User: An isoleucine on a strand of my target, a Bradyrhizobium multi-ubiquitin domain-containing protein, lies under a helical 66-residue minibinder.

Target: MSEAGKIDVKVRYPEDDDKLHDHKVHRDETLGSFKSRVLVAFGLTEGVDEKGELITFGLFHEHKALKEPETLGSVAGDADELHLKLERQRHYFFYKKHEIRSATPTATGARIKAMIKAVDPDFDLSHTLIEEGHGHGEDKVIEDGQIVSLKVDSAHPVKHFFSKPPTNFGAR

Starting binder: QYDYEEMKKLSPGEMDRLMKAREELADKIQEGEQPAIELLRVIAKLDPPMKPAVEKMIAEVEAAQQ

Structure prediction before any mutation:
Amino acid sequence: MSEAGKIDVKVRYPEDDDKLHDHKVHRDETLGSFKSRVLVAFGLTEGVDEKGELITFGLFHEHKALKEPETLGSVAGDADELHLKLERQRHYFFYKKHEIRSATPTATGARIKAMIKAVDPDFDLSHTLIEEGHGHGEDKVIEDGQIVSLKVDSAHPVKHFFSKPPTNFGAR
Amino acid sequence: QYDYEEMKKLSPGEMDRLMKAREELADKIQEGEQPAIELLRVIAKLDPPMKPAVEKMIAEVEAAQQ
Repeated sequence: MSEAGKIDVKVRYPEDDDKLHDHKVHRDETLGSFKSRVLVAFGLTEGVDEKGELITFGLFHEHKALKEPETLGSVAGDADELHLKLERQRHYFFYKKHEIRSATPTATGARIKAMIKAVDPDFDLSHTLIEEGHGHGEDKVIEDGQIVSLKVDSAHPVKHFFSKPPTNFGAR
Repeated sequence: QYDYEEMKKLSPGEMDRLMKAREELADKIQEGEQPAIELLRVIAKLDPPMKPAVEKMIAEVEAAQQ
């Protein structure tokens, strides 16, 4: 069915029940190039929305997020047909009950604290920021200079933070 | 508003490069993968508030390659 060096690709975007079938995609086309064409076909745009939140889209194959430098051929292997999911990605986190949206996909611990302070004036910037563990995972201390990803999609659950007073040695 | 003020200083080409670099860094961090030094340098140049954190990460990557 496919020509040499080409594959059939089906993309679904479940949020709007949109589908795309592209019969003759070159195996050497990158996922980044292909995603751009898919977004145009679905009338979708990446960027900061009206609520100040960065919205992006990712292509997924068998529940795994694909990376833009990969090629369609490397993902398909020997198959002549590839099924992909387009997924909308949010960028936000929780602090207590506050849902805090981000215009950037990453932030330092210091930046996260500043974003918390903007919505919770009682937040103490000197406190230690802690990321809650998921399931059986342990809580993680987030240092002020540490870079944290805020991307949320089916493979990356939203982060929840809390804080504790810093450890004082000799202070009373 | 933080990102709006910094983005106003970039050309359209620089803006596109920064947005792509930011997304790639987010992916690397979430997957526990080591980011490429050239990626980190793009962010350090185009995203001044991130520069100190990114330069620390560059130093850590370089140390790990020894």

What surrounds it?

Reply: That is the target's I147, covered by binder residues L25, I29, M50, A53 and M57. The target also offers P105, S149, H156 and the positively charged K67, R111 and K151. All structures and binding effects here are computed, not measured.

User: Binder A26, in helix 2, rests on target P105 and hydrogen-bonds through its backbone to S149. How does A26I compare with the start?

Reply: It falls far short in predicted affinity. No reliable pose emerges, perhaps because a branched side chain cannot fit where the helix runs so close.

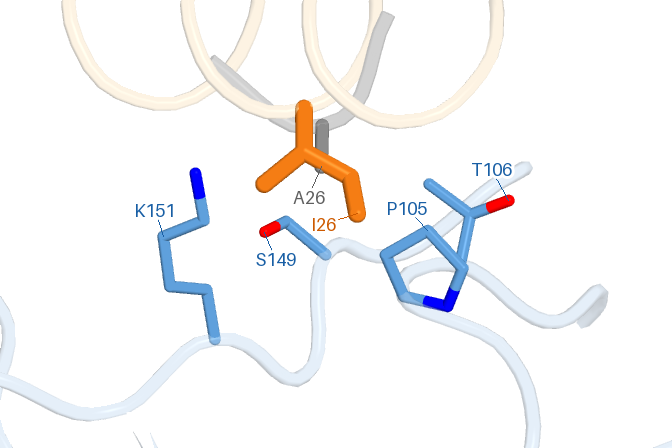
A26I overlaid on the earlier pose near P105 and S149, with the old side chain gray, the new one orange and target residues blue. Dashes in these pictures mark polar contacts in a single prediction; the description keeps to bonds found in a majority of the models.

User: Y2 lies against target R111, and R22 against P105. Tell me what Y2F/R22I does to affinity.

Reply: It lowers predicted affinity sharply, leaving no dependable pose. Both edits remove polar groups, but this variant cannot separate their effects.

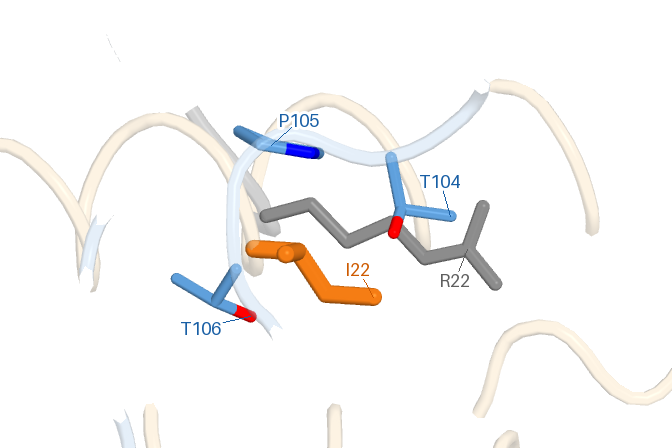
R22I beside target T104, P105 and T106.

User: Q30 hydrogen-bonds to target S149, H156 and the K151 backbone, while E33 pairs with K67. Should I prioritize Q30G/E33D?

Reply: No, predicted binding drops steeply, and the placement becomes uncertain. Glycine gives up a side chain and may loosen the helix, though the shorter acid at 33 could also contribute.

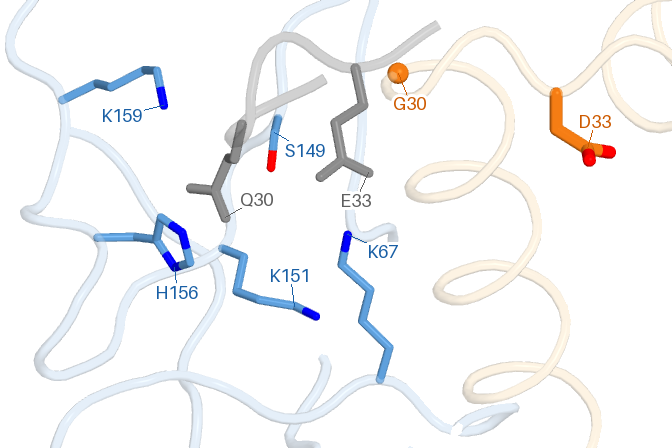
Q30G/E33D overlaid on the earlier pose near target K67, S149 and H156.

User: How does Q30D compare, changing only that hydrogen-bonding glutamine?

Reply: It outperforms the start in the predictions and becomes the working design. D30 keeps the hydrogen bond to target S149, leans on H156 and gains a salt bridge to K151. That charge pairing may outweigh the contacts lost at binder E23 and A26.

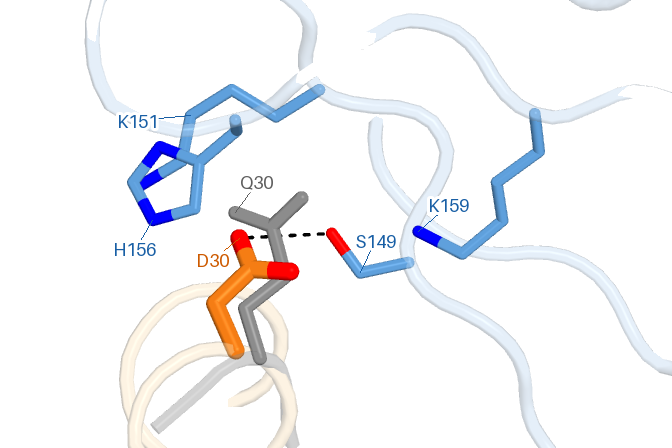
Q30D among target S149, K151 and H156.

User: R22 sits against target P105. What does R22H do?

Reply: It raises predicted affinity and is carried forward. H22 stays on P105 and adds a hydrogen bond to T106. Helix 1 also engages, with D3 pairing with target R111, Y4 touching A103 and M7 touching T104. The compact ring may let the binder settle closer.

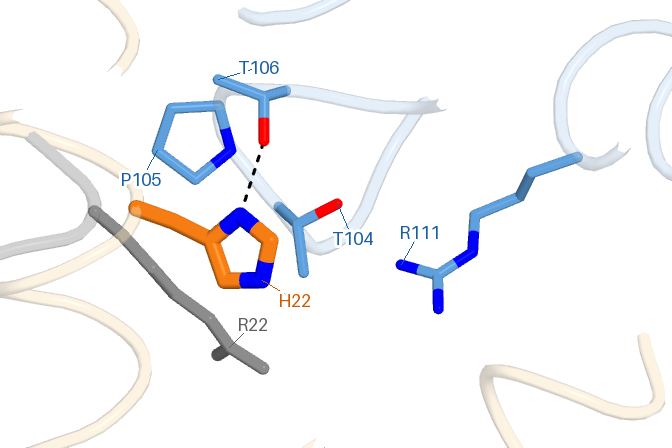
R22H next to target T104, P105 and T106.

User: D30 contacts target S149, K151 and H156. Is D30S worth prioritizing?

Reply: No, modelled binding falls. Serine only grazes S149 and H156. Binder E23 picks up K151, but that apparently does not replace the aspartate's hydrogen bond and charge.

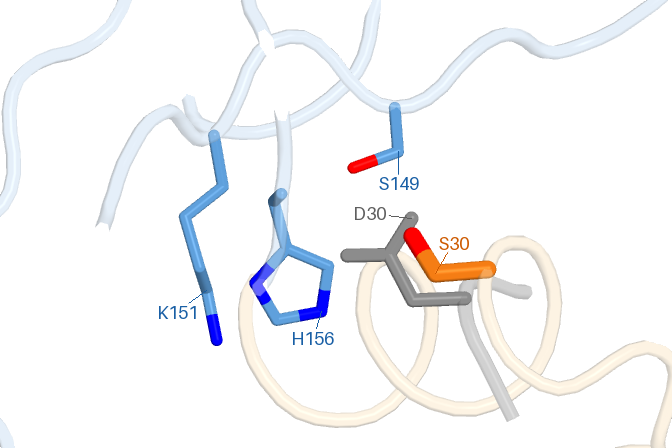
D30S near target S149, K151 and H156.

User: And how does D30Q, at the same spot, compare with the working design?

Reply: It is predicted to bind less well. Glutamine still hydrogen-bonds to target S149 and touches H156, but forms no salt bridge. With the glycine and serine variants, this suggests that negative charge helps here.

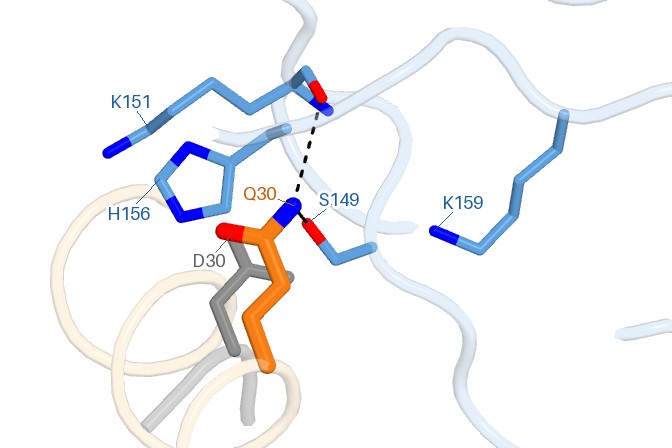
D30Q beside target S149, K151 and H156.

User: I29, also in helix 2, lies on target I147. Tell me the effect of I29W.

Reply: Predicted affinity plunges, and no convincing pose is found. Tryptophan is hydrophobic too, but probably too bulky for this space.

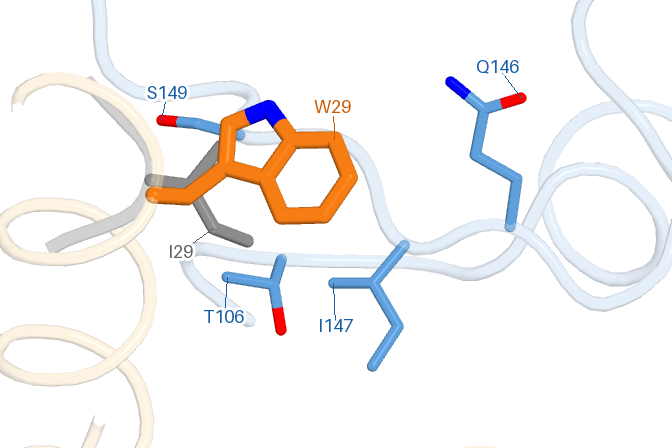
I29W by target I147 and S149.

User: L25 covers target T106 and I147. Should L25E be a priority?

Reply: No, expected binding is much weaker. Glutamate hardly reaches either residue, and binder A53 slips off I147 despite small gains elsewhere. A charge likely suits this greasy patch poorly.

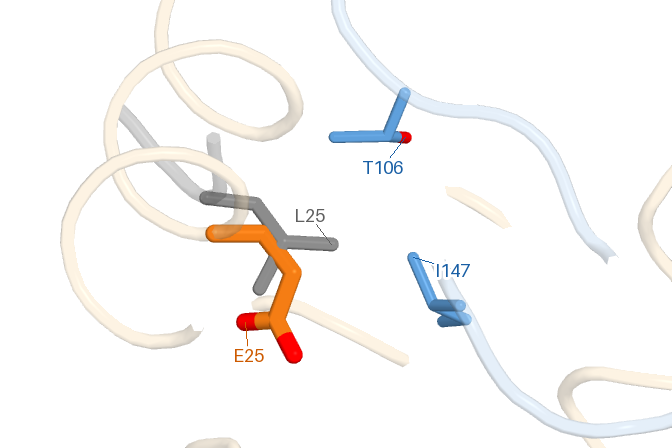
L25E near target T106 and I147.

User: D3 pairs with target R111 and E33 with K67. L25 touches T106 and I147, and M50 touches T108, R111 and I147. How does D3L/L25H/E33Y/M50Y compare?

Reply: It trails far behind in the predictions, with no trustworthy pose. It removes acids facing positive residues and puts polar rings into the hydrophobic patch, so no single edit can be blamed.

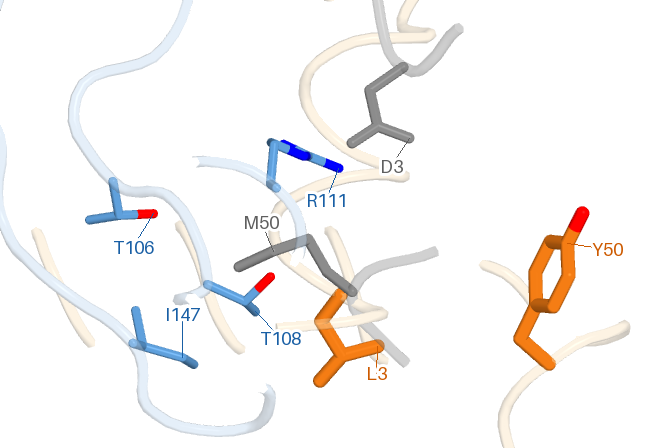
M50Y and D3L overlaid on the earlier pose near target T108, R111 and I147.

User: E23 now sits near the target's like-charged E46 and E68, and E31 just brushes K67. What does E23D/E31D do?

Reply: It raises computed affinity, and both edits join the working design. D23 forms a salt bridge with target K151, and D31 with K67. The shorter acids may reach the lysines with less repulsion, though their separate shares are unknown.

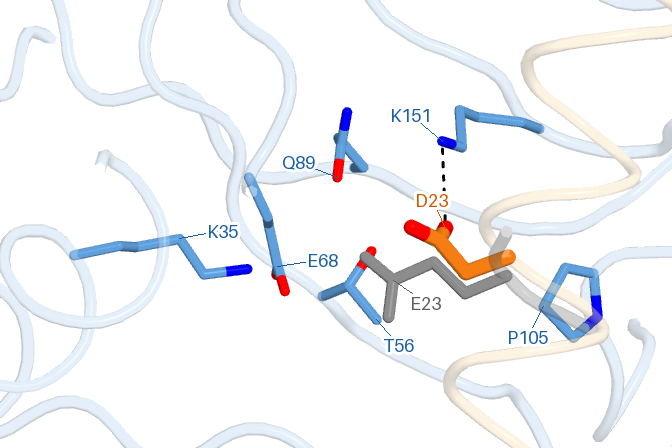
E23D near target E68 and K151.

User: A26 is against target P105 in this design. Should I prioritize A26Y?

Reply: No, predicted binding falls heavily, without a settled pose. As with isoleucine, the likely problem is lack of room.

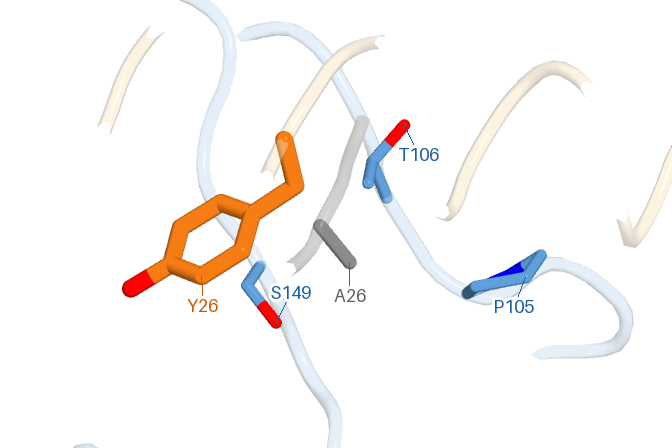
A26Y beside target P105, T106 and S149.

User: D3 touches target R111 and pairs with its charge. How does D3E compare?

Reply: It closely matches the working design in predicted affinity, so D3 stays. Glutamate keeps the salt bridge, suggesting that either length of acid serves.

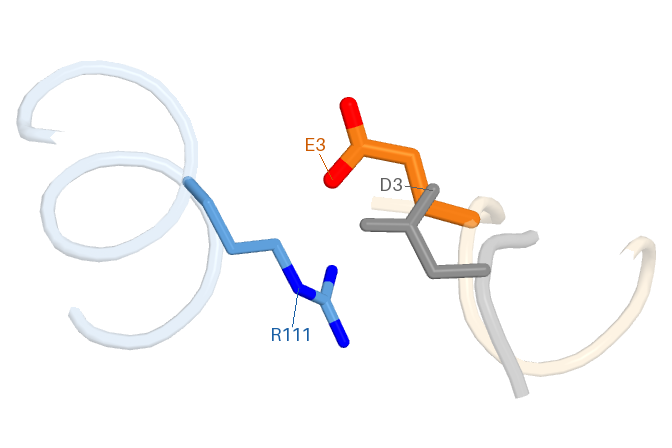
D3E with target R111.

User: M19 touches target L54, while M15, D16 and L39 have no lasting target contact. Tell me what M15L/D16M/M19Q/L39D does.

Reply: It improves predicted affinity, and the whole set is carried forward. Q19 stays on L54 and adds a hydrogen bond to the target's A103 backbone, while binder M50 gains contact with A107. The other edited residues remain off the target. The new bond is a plausible reason, but no edit is isolated.

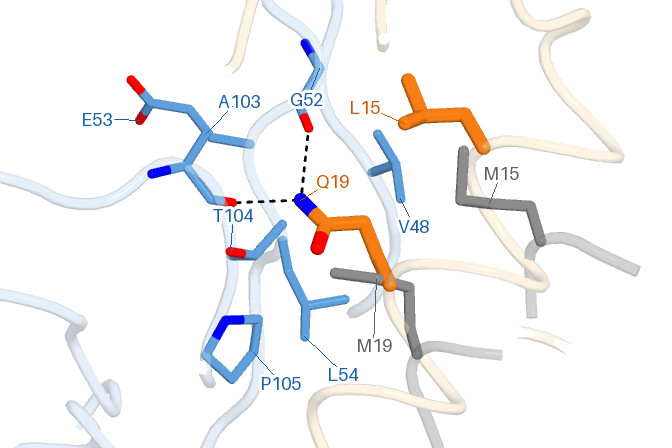
M19Q and M15L with target L54, A103 and T104.

User: Q19 contacts target L54 and A103, H22 contacts T104, P105 and T106, D23 pairs with K151, and A53 touches I147. Should I prioritize Q19A/H22Q/D23E/A53Q?

Reply: No, modelled binding is far weaker. Q22 and E23 make ample contacts, including hydrogen bonds to target T106, T56 and H91. However, A19 loses the A103 bond, Q53 moves from I147 to G145, and binder A26 leaves P105. These losses may outweigh the added bonds, but the cause cannot be singled out.

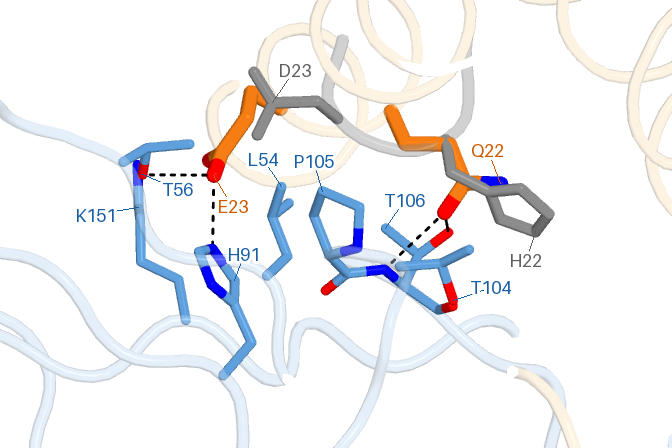
H22Q and D23E among target T56, H91, T106 and K151.

User: D47, in a binder loop, pairs with target R111, and A53 in helix 4 touches I147. How does D47E/A53I compare?

Reply: It falls well short in predicted affinity. E47 loses its hold on the target, while I53 stays on I147. Binder Q19 loses its A103 bond and M50 leaves A107. Either the lost salt bridge or the extra bulk could be unsettling the fit.

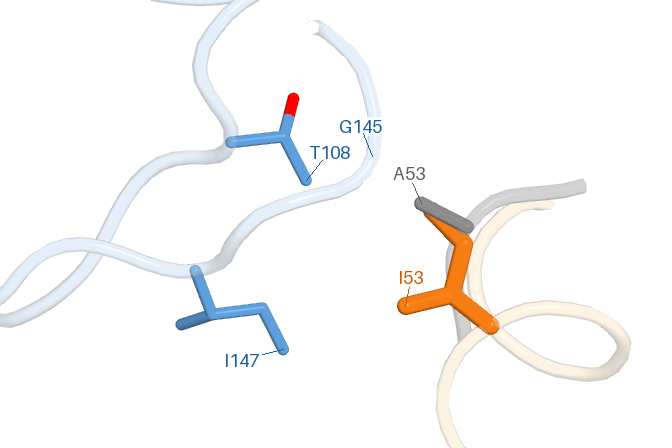
A53I near target T108, G145 and I147.

User: Y2 now rests on target A114. What does Y2F do on its own?

Reply: It leaves predicted affinity about unchanged, so Y2 stays. Phenylalanine lies against target R111 instead, and the hydroxyl seems dispensable. That points toward R22I as the trouble in Y2F/R22I, although the surrounding design has changed since.

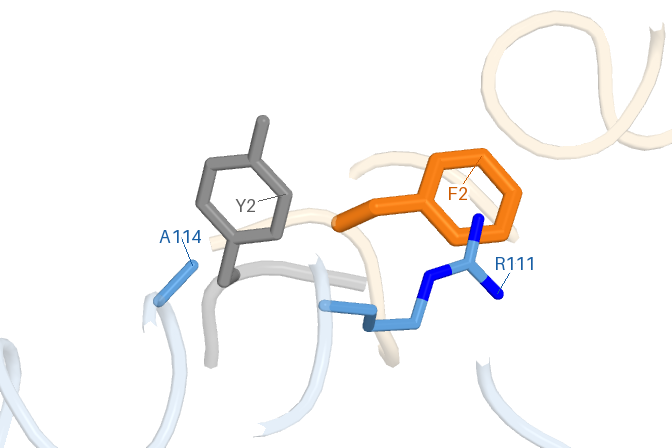
Y2F near target R111 and A114.

User: Which design comes out best overall?

Reply: The one carrying M15L/D16M/M19Q/R22H/E23D/Q30D/E31D/L39D. It is predicted to bind far better than the start, with a confidently modelled interface.

Final binder: QYDYEEMKKLSPGELMRLQKAHDELADKIDDGEQPAIEDLRVIAKLDPPMKPAVEKMIAEVEAAQQ

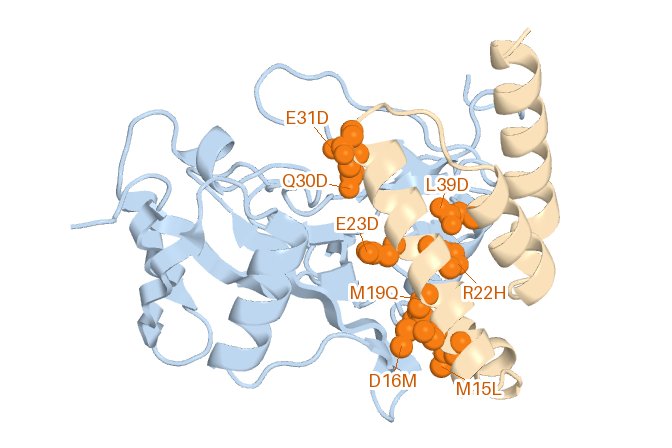
The final complex, with the target pale blue, the binder pale orange and side chains that differ from the start as orange spheres.

User: So what does this target want from a binder?

Reply: The predictions favor a snug hydrophobic cover over target I147, made by binder L25, I29, M50, A53 and M57, with a small A26 against P105. Beside it, they favor histidine at 22, hydrogen-bonding to target T106. The best design also has Q19 reaching the A103 backbone, though that edit only appears in a group.

Around the edge, they favor acids facing the target's positive residues: D23 and D27 at K151, D31 at K67, and D3 and D47 at R111. Aspartate beats glutamine and serine at 30, although in the final model it contacts S149 and H156 without its earlier salt bridge. Position 3 accepts either acid, and position 2 either tyrosine or phenylalanine.

The predictions argue against bulk at 26 or 29, a negative charge at 25 and, less certainly because other edits came along, larger side chains at 53.